The site on this globin posed a mixed chemical problem: its helices and loops set acidic side chains, which are costly to strip of water, beside nonpolar patches that favor burial. An antibody Fv had to accommodate both. All structures and effects on binding were computed rather than measured, and may be mistaken.

Target sequence: MAMLYDEVGGSEFFVRLVDCFYEGVVQDIVLWPLYPDHDDLAGARERLTLFLIQYWGGPTTYSDERGHPRLRQRHFPFAIGELERDRWMLHMQAAVDECATDPNIHAQLTEYMTNAAQHMINR

Starting Fv: VH: EVQLVQSGAEVKKPGESLKISCKGSGYPFASRRLGWVRQMPGKGLEWMGFISVNISEANYAPSFQGQVTISADKSISTAYLQWSSLKASDTAMYYCARVRPILEIQLIRSWGQGTLVTVSS VL: DIQMTQSPSSLSASVGDRVTITCRASQSIIHLLAWYQQKPGKAPKLLIYARNFLKSGVPSRFSGSGSGTDFTLTISSLQPEDFATYYCQQTLSVNTTFGQGTKVEIK

Predicted starting complex, target first:
């Protein structure tokens, strides 16, 4: 069974997806103030990119560099409520729509991201 | 790959009507916004407005309100810019523009190749 | 209506020069400024969005800075392909507006 990572053509797809996502986030006056470093997004891009690559069947670089997979967190390092979750999903849905032209790939990513967004609320 | 392909150059006389087109491909045209930008000869870029294709609602920059009509036909993934009566001052290059689909942020991610409109007697 | 004023309107520079273009907004646009490059006979292309974020594929010699009302585009070492006209754009409001443009010419 082919993993989604292989079906989308590997790491380049997830780099594009995350780039599209952050293009929206840095312009969102609700989300952007929550990020701790407005001059350097490279770390956030890399973490999300590597996480998604590994999740969808690509290289395990995320776990290898972090050392402890169970220390991963699915939520942001700041308080996330319903508004912020909805804004996160808004930008992620736009990125999926842009990058995933195959309907099956689009559906799988949309379902995953919707579930991930629901689990970001941390009171 | 996203493409915006515009209709060809036009040479018109004052008082004539004109409708130019922009066909989008490689993205979900019907659920996006498409804007128009004017560039008069030797001048800068001017935002004209956009259409939210999914709800068929146009938004115009103040100086273009009532001067042009922006519309779309989502069945053929095509947006239009239209004049009922051209003036010599309408001579310009017109670009269609794919903007971010969400929030009120008019960041232009893709540009059409331009349509030169020349209006002279 | 937010007016964008660029300076200079044109400049001459040599390959290797550091080039600085400024853009001033008539009111605060926070950090919501984009920069576009347009070569003669071509459509513009996006270089920088949200003040300082480079569009994918844009060389690192391009950078943006500023906040509020005053913004700067810098080309650290001008290359032959950088001779073009540059436009700033405020993206804060639905009625977006562009600066008048800055033409960078070979000296």
């Amino acid at each position: 069974m082919a993993m989604l990572y292989d079906e989308v053509g590997g790491s380049e797809f997830f780099v594009r997806l995350v780039d599209c996502f952050y293009e929206g986030v840095v312009q969102d006056i609700v989300l952007w103030p929550l990020y701790p470093d407005h001059d350097d997004l490279a770390g956030a891009r890399e973490r999300l990119t590597l996480f998604l690559i590994q999740y969808w069947g690509g290289p395990t670089t995320y776990s290898d560099e972090r050392g402890h997979p169970r220390l991963r967190q699915r939520h942001f390092p700041f308080a996330i409520g319903e508004l912020e979750r909805d804004r996160w999903m808004l930008h992620m849905q736009a990125a999926v729509d842009e990058c995933a032209t195959d309907p099956n790939i689009h559906a799988q990513l949309t379902e995953y991201m919707t579930n991930a967004a629901q689990h970001m609320i941390n009171r | 790959e996203v493409q915006l392909v515009q209709s060809g150059a036009e040479v018109k006389k004052p008082g004539e009507s004109l409708k130019i087109s922009c066909k989008g491909s490689g993205y979900p045209f019907a659920s996006r916004r498409l804007g128009w930008v004017r560039q008069m000869p030797g001048k800068g870029l001017e935002w004209m407005g956009f259409i939210s294709v999914n709800i068929s609602e146009a938004n115009y920059a103040p100086s273009f309100q009532g001067q042009v009509t922006i519309s779309a036909d989502k069945s053929i993934s095509t947006a239009y810019l239209q004049w009922s009566s051209l003036k010599a001052s309408d001579t310009a290059m017109y670009y269609c523009a794919r903007v971010r689909p969400i929030l009120e942020i008019q960041l232009i991610r893709s540009w059409g190749q331009g349509t030169l409109v020349t209006v002279s007697s | 209506d937010i007016q964008m004023t660029q300076s200079p309107s044109s400049l001459s520079a040599s390959v290797g020069d550091r080039v600085t273009i400024t853009c001033r907004a008539s009111q605060s646009i926070i950090h919501l400024l984009a920069w576009y490059q347009q070569k003669p006979g071509k459509a513009p292309k996006l270089l920088i969005y949200a003040r300082n974020f480079l569009k994918s594929g844009v060389p690192s010699r391009f950078s943006g800075s500023g906040s509020g009302t005053d913004f700067t585009l810098t080309i650290s070492s001008l290359q032959p392909e950088d001779f073009a006209t540059y436009y700033c754009q405020q993206t804060l409001s639905v009625n977006t507006t562009f600066g008048q443009g800055t033409k960078v010419e070979i000296k």

Numbering is sequential along each chain. Binder residues are labelled heavy or light, and all others belong to the target.

## Variant 1

Heavy Arg32Met, heavy Arg100Phe and light Ala50Met replaced residues that, respectively, grazed Asp97 and Glu98, formed a salt bridge with Glu23, and rested on Val26. Per the model, the swaps probably lowered affinity sharply, leaving the start as the running best. No reliable pose emerged, and no single swap could be blamed.

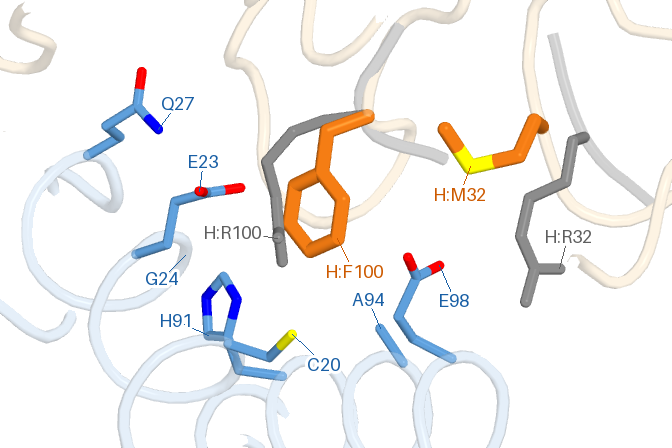
Heavy Arg100Phe and Arg32Met overlaid on the earlier pose, with old side chains gray, new ones orange, and target residues including Glu23 and Glu98 blue. Only one of the repeated predictions is pictured each time, with dashes for its possible hydrogen bonds; the description keeps to bonds found in a majority of the models.

## Variant 2

Heavy Leu103Tyr changed a contact with Asp28 and Leu90, light Tyr49Ile one with Glu23, Val26 and Arg45, and light Thr91Glu a marginal one with Gln27. Grafting these onto the running best left its predicted grip about unchanged, and they were dropped. Heavy Tyr103 gained a hydrogen bond to Arg87 while light position 49 lost one to Arg45, possibly an even trade.

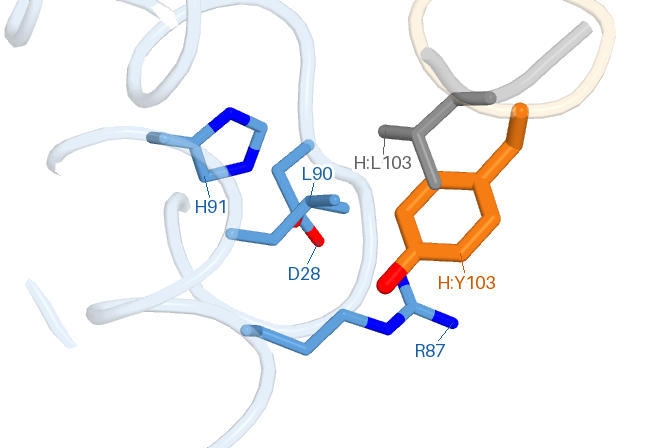
Heavy Leu103Tyr beside Asp28, Arg87 and Leu90.

## Variant 3

Light His31Asn replaced a histidine that hydrogen-bonded to the Val26 backbone and lay against Trp32. The variant's modelled grip loosened greatly, and it was discarded. No dependable pose remained; the shorter asparagine presumably could not supply both the bond and the ring contact.

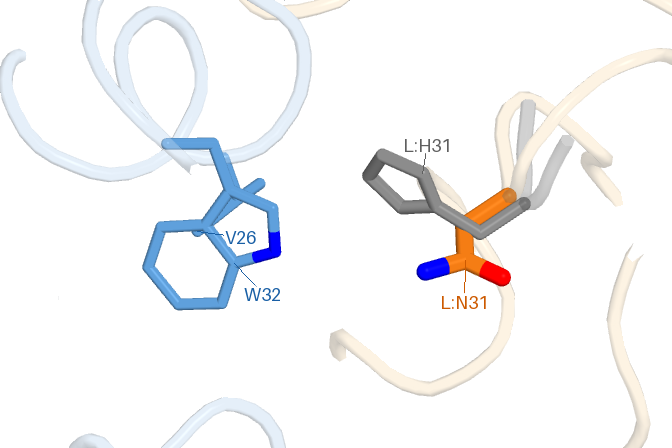
Light His31Asn overlaid on the earlier pose, near Val26 and Trp32.

## Variant 4

Heavy Pro28Phe, light Leu32Pro and light Phe53Ile altered residues that respectively brushed Asp97, touched Gln27, and covered Val26, Trp32 and Leu41. With all three present, the binder's hold was expected to loosen, so none was kept. The pose was too uncertain to explain why, although proline can distort a loop.

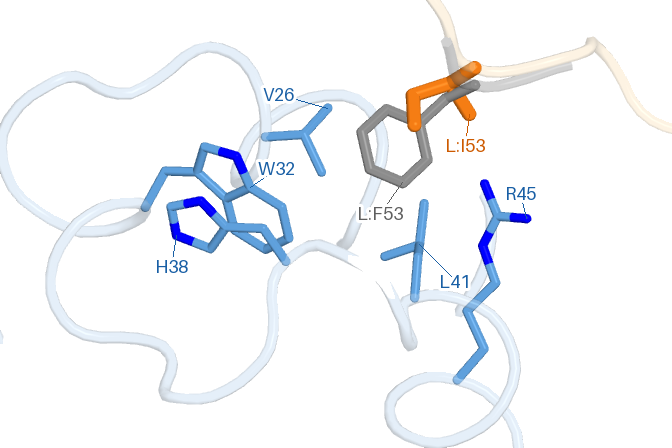
Light Phe53Ile beside Val26, Trp32 and Leu41.

## Variant 5

Heavy Phe29Tyr added a hydroxyl to a ring with no lasting target contact. The swap was predicted to leave the Fv better able to bind, and this variant became the running best. The tyrosine settled against Asp97, Thr101, Pro103 and His106, while heavy Pro28 reached Thr101 and heavy Ala30 reached Asp97. A ring with a polar tip probably suited this partly polar surface.

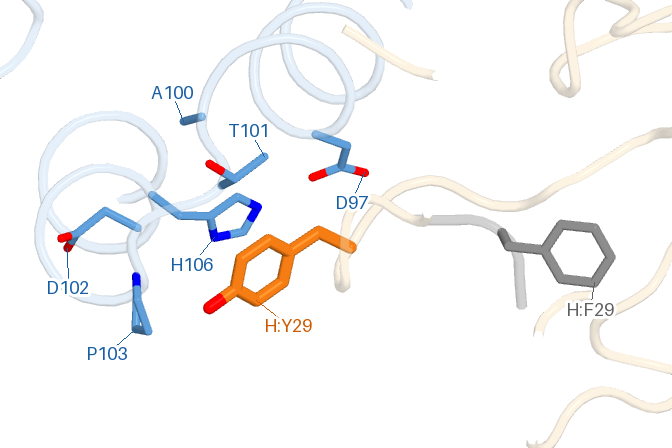
Heavy Phe29Tyr near Asp97, Thr101 and His106, with the old binder overlaid on the new pose.

## Variant 6

Heavy Arg109Lys exchanged an arginine that lay against Glu23 and paired with its charge. Per the model, this probably did not alter affinity, and arginine was retained. Lysine formed salt bridges with Glu23 and Glu98, suggesting that either cation could serve.

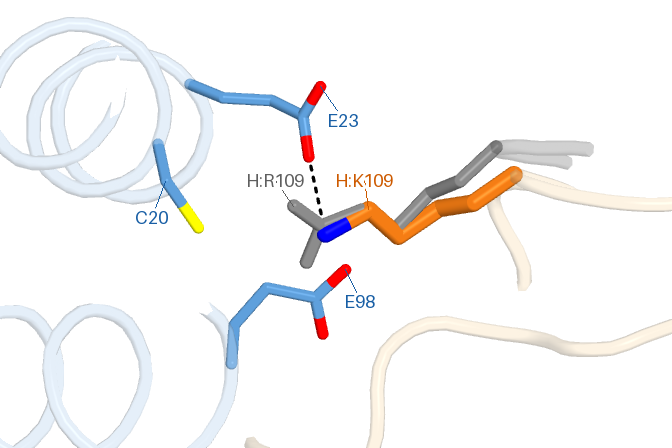
Heavy Arg109Lys near Glu23 and Glu98.

## Variant 7

Heavy Tyr29Arg replaced the ring on the Asp97 patch, heavy Arg100Gln a salt bridge partner of Glu23, and light Tyr49Lys the ring touching Glu23, Val26 and Arg45. Adding them to the running best severely loosened its computed grip, and they were rejected. No trustworthy pose resulted. Losing heavy Tyr29 plausibly contributed, but its effect was not isolated.

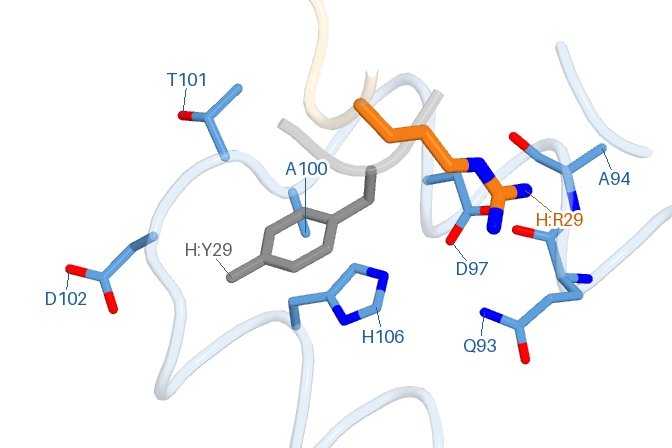
Heavy Tyr29Arg overlaid on the earlier pose, near Asp97, Thr101 and His106.

## Variant 8

Heavy Arg100Ser and light Arg51Gly removed the salt bridge partners of Glu23 and Asp39, while light Tyr49Leu replaced the ring at Glu23, Val26 and Arg45. The predicted grip neither tightened nor loosened appreciably, and the running best stood. Serine and glycine made no steady contacts, and leucine met Glu23 and Gln27. New interactions, including a salt bridge from heavy Glu104 to Arg87, may have compensated.

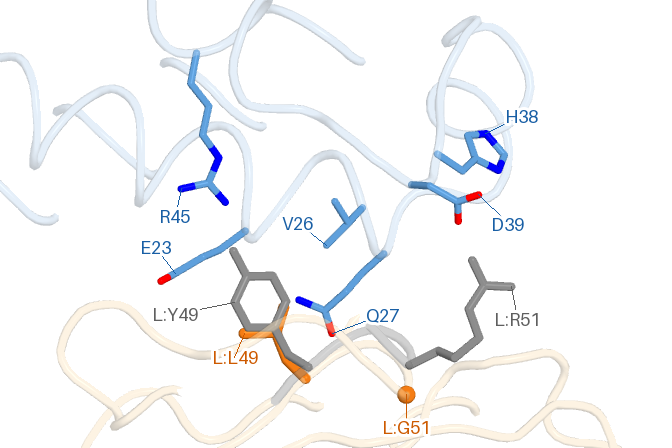
Light Tyr49Leu and Arg51Gly near Glu23, Gln27 and Asp39.

## Variant 9

Heavy Pro28Tyr changed a residue resting on Thr101, while heavy Ile55Asp and heavy Ala58Thr changed two without stable target contacts. With these present, the hold was expected to tighten, and all three entered the running best. Heavy Tyr28 still touched Thr101, and the other two remained unengaged. Heavy Ala30 gained a backbone-to-backbone hydrogen bond with Asp97, heavy Arg100 met Gly24, and heavy Leu103 met His91. The loops may have seated better, though no one swap could be credited.

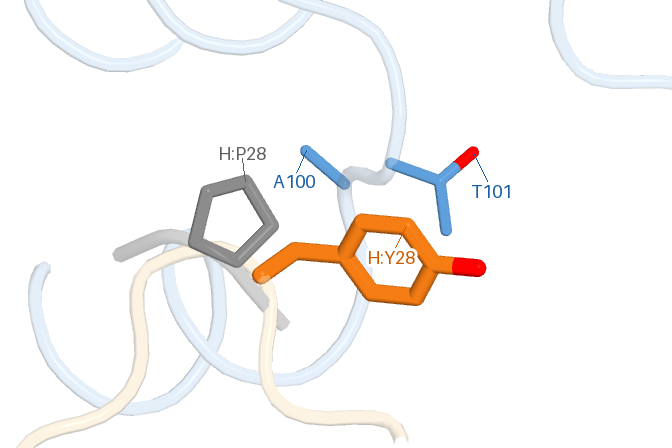
Heavy Pro28Tyr beside Ala100 and Thr101.

## Variant 10

Light Ala50Ile enlarged a small side chain lying against Val26. The variant was predicted to be far less able to bind and was set aside. It gave no credible pose, perhaps because branched isoleucine crowded a space suited to a methyl group.

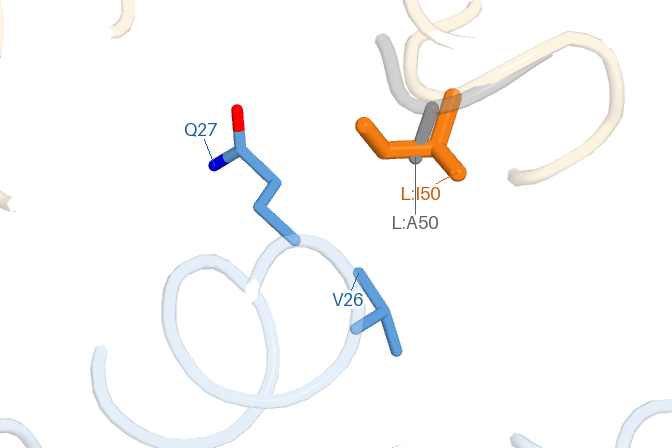
Light Ala50Ile beside Val26 and Gln27.

## Variant 11

Light Phe53Thr removed the ring covering Val26, Trp32 and Leu41. Per the model, affinity probably stayed about level, and the swap was not adopted. Threonine only skimmed Val26 and Arg45, but light Tyr49 reached Gln27 and light Arg51 paired with Asp39, possibly offsetting the lost packing.

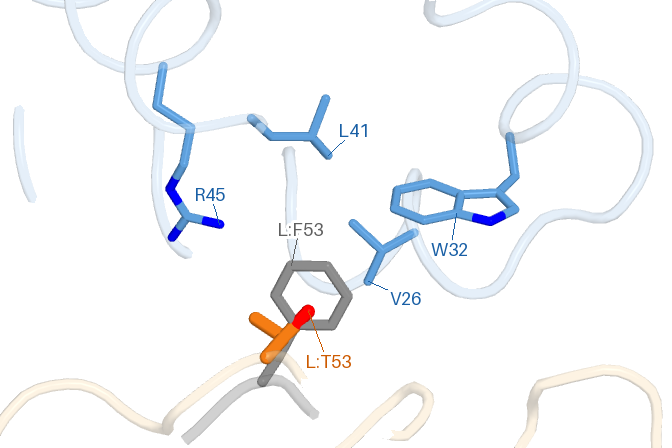
Light Phe53Thr near Val26, Trp32, Leu41 and Arg45.

## Variant 12

Heavy Ile105Val shortened a side chain touching Gln27. Grafting it onto the running best left the modelled grip essentially unchanged, so isoleucine stayed. Valine still reached Gln27, suggesting that the extra carbon mattered little.

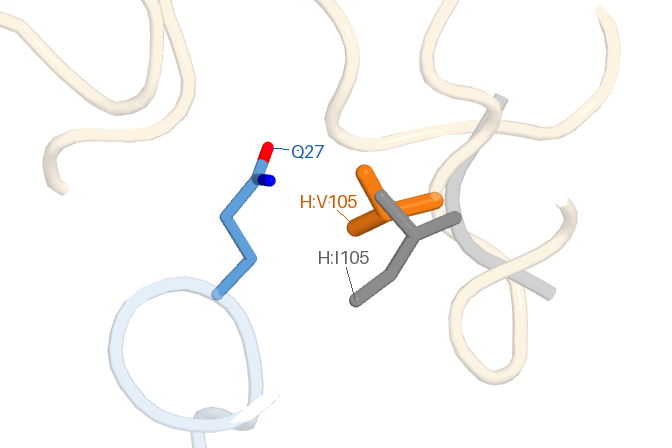
Heavy Ile105Val beside Gln27.

## Variant 13

Heavy Leu103Met altered a contact with Asp28, Arg87, Leu90 and His91, light Leu32Tyr one with Gln27, and light Ala50Gly one with Val26. The variant's predicted grip loosened drastically, and it was discarded. Methionine kept only Asp28 and His91, tyrosine hydrogen-bonded to the Gln27 backbone, and glycine lost Val26. Light His31 also let go of Val26 and Trp32, and these combined losses probably outweighed the gains.

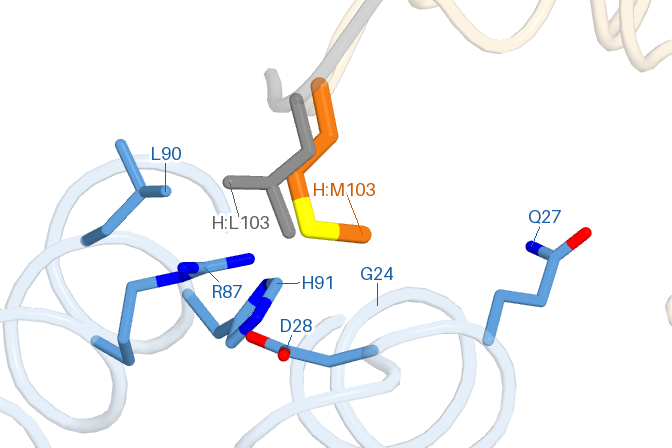
Heavy Leu103Met among Asp28, Arg87, Leu90 and His91.

## Variant 14

Heavy Ala30Gly trimmed the residue whose backbone bonded to that of Asp97. With glycine present, the hold was expected to stay much the same, and alanine was kept. Glycine merely grazed Asp97, so that hydrogen bond appeared dispensable.

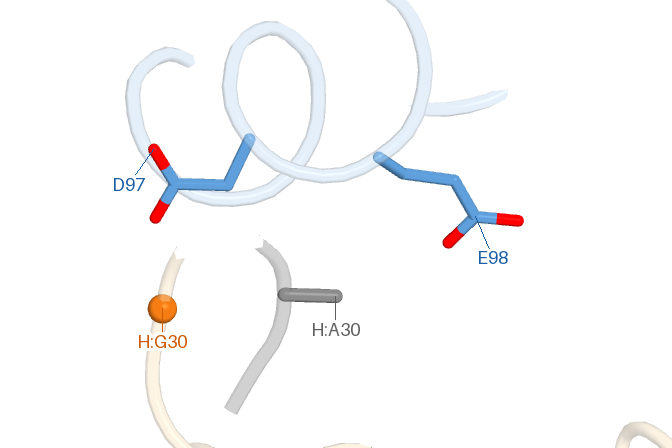
Heavy Ala30Gly near Asp97 and Glu98.

## Variant 15

Light Leu32Lys put a charge where leucine had leaned on Gln27. The swap was predicted to leave the Fv less able to bind and was rejected. Lysine hydrogen-bonded to the Gln27 backbone but gave up the packing, and one bond may not have repaid the cost of partly desolvating its charge.

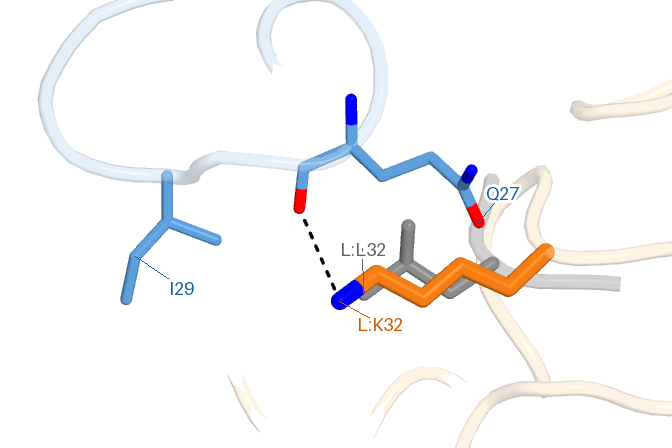
Light Leu32Lys near Gln27 and Ile29.

## Variant 16

Heavy Ile105Val and heavy Arg109Lys revisited the Gln27 contact and the Glu23 and Glu98 salt bridges, while light Val94Ile changed a residue with no persistent contact. Per the model, the trio probably did not alter affinity, and it was not carried forward. Valine kept Gln27, lysine paired only with Glu23, and isoleucine stayed unengaged. These conservative swaps apparently preserved enough of the original chemistry.

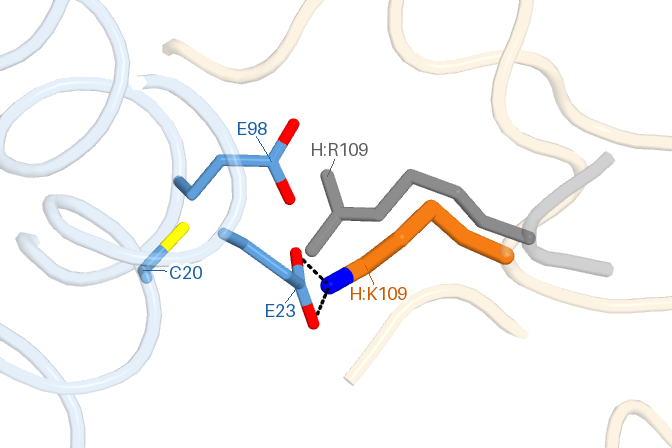
Heavy Arg109Lys near Cys20, Glu23 and Glu98.

## The resulting design

Variant 9 was the best overall, carrying heavy Pro28Tyr, Phe29Tyr, Ile55Asp and Ala58Thr. It was predicted to bind far better than the start, with moderate confidence in the modelled interface.

Final Fv: VH: EVQLVQSGAEVKKPGESLKISCKGSGYYYASRRLGWVRQMPGKGLEWMGFISVNDSETNYAPSFQGQVTISADKSISTAYLQWSSLKASDTAMYYCARVRPILEIQLIRSWGQGTLVTVSS VL: DIQMTQSPSSLSASVGDRVTITCRASQSIIHLLAWYQQKPGKAPKLLIYARNFLKSGVPSRFSGSGSGTDFTLTISSLQPEDFATYYCQQTLSVNTTFGQGTKVEIK

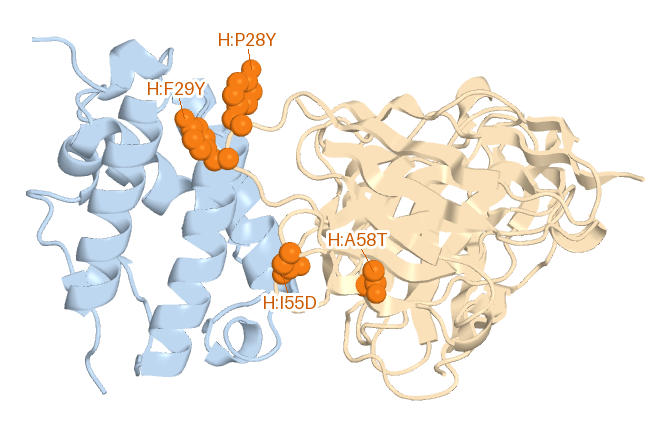
The final complex, with the target pale blue, the binder pale orange, and side chains that differ from the start as orange spheres.

## What the predictions favored

On the heavy chain, the predictions favored tyrosine at position 29 against Asp97, Thr101 and His106, the only gain traced to one swap. Heavy Tyr28, Asp55 and Thr58 helped as a set. Nonpolar heavy Ile102 and Leu103 covered the target's Leu90 and His91, while isoleucine or valine served at heavy 105. Cations at heavy 98, 100 and 109 met Glu23 and Glu98, although lysine sufficed at heavy 109 and serine was tolerated at heavy 100 in one combination.

On the light chain, they favored a close fit around Val26, Gln27 and Trp32: histidine at light 31, leucine at light 32 and alanine at light 50. The rings at light 49 and 53 could be replaced in some variants without evident cost. The clearest things to avoid were asparagine at light 31, lysine at light 32 and added bulk at light 50. New hydrogen bonds that came with lost packing brought no predicted gain at light 32.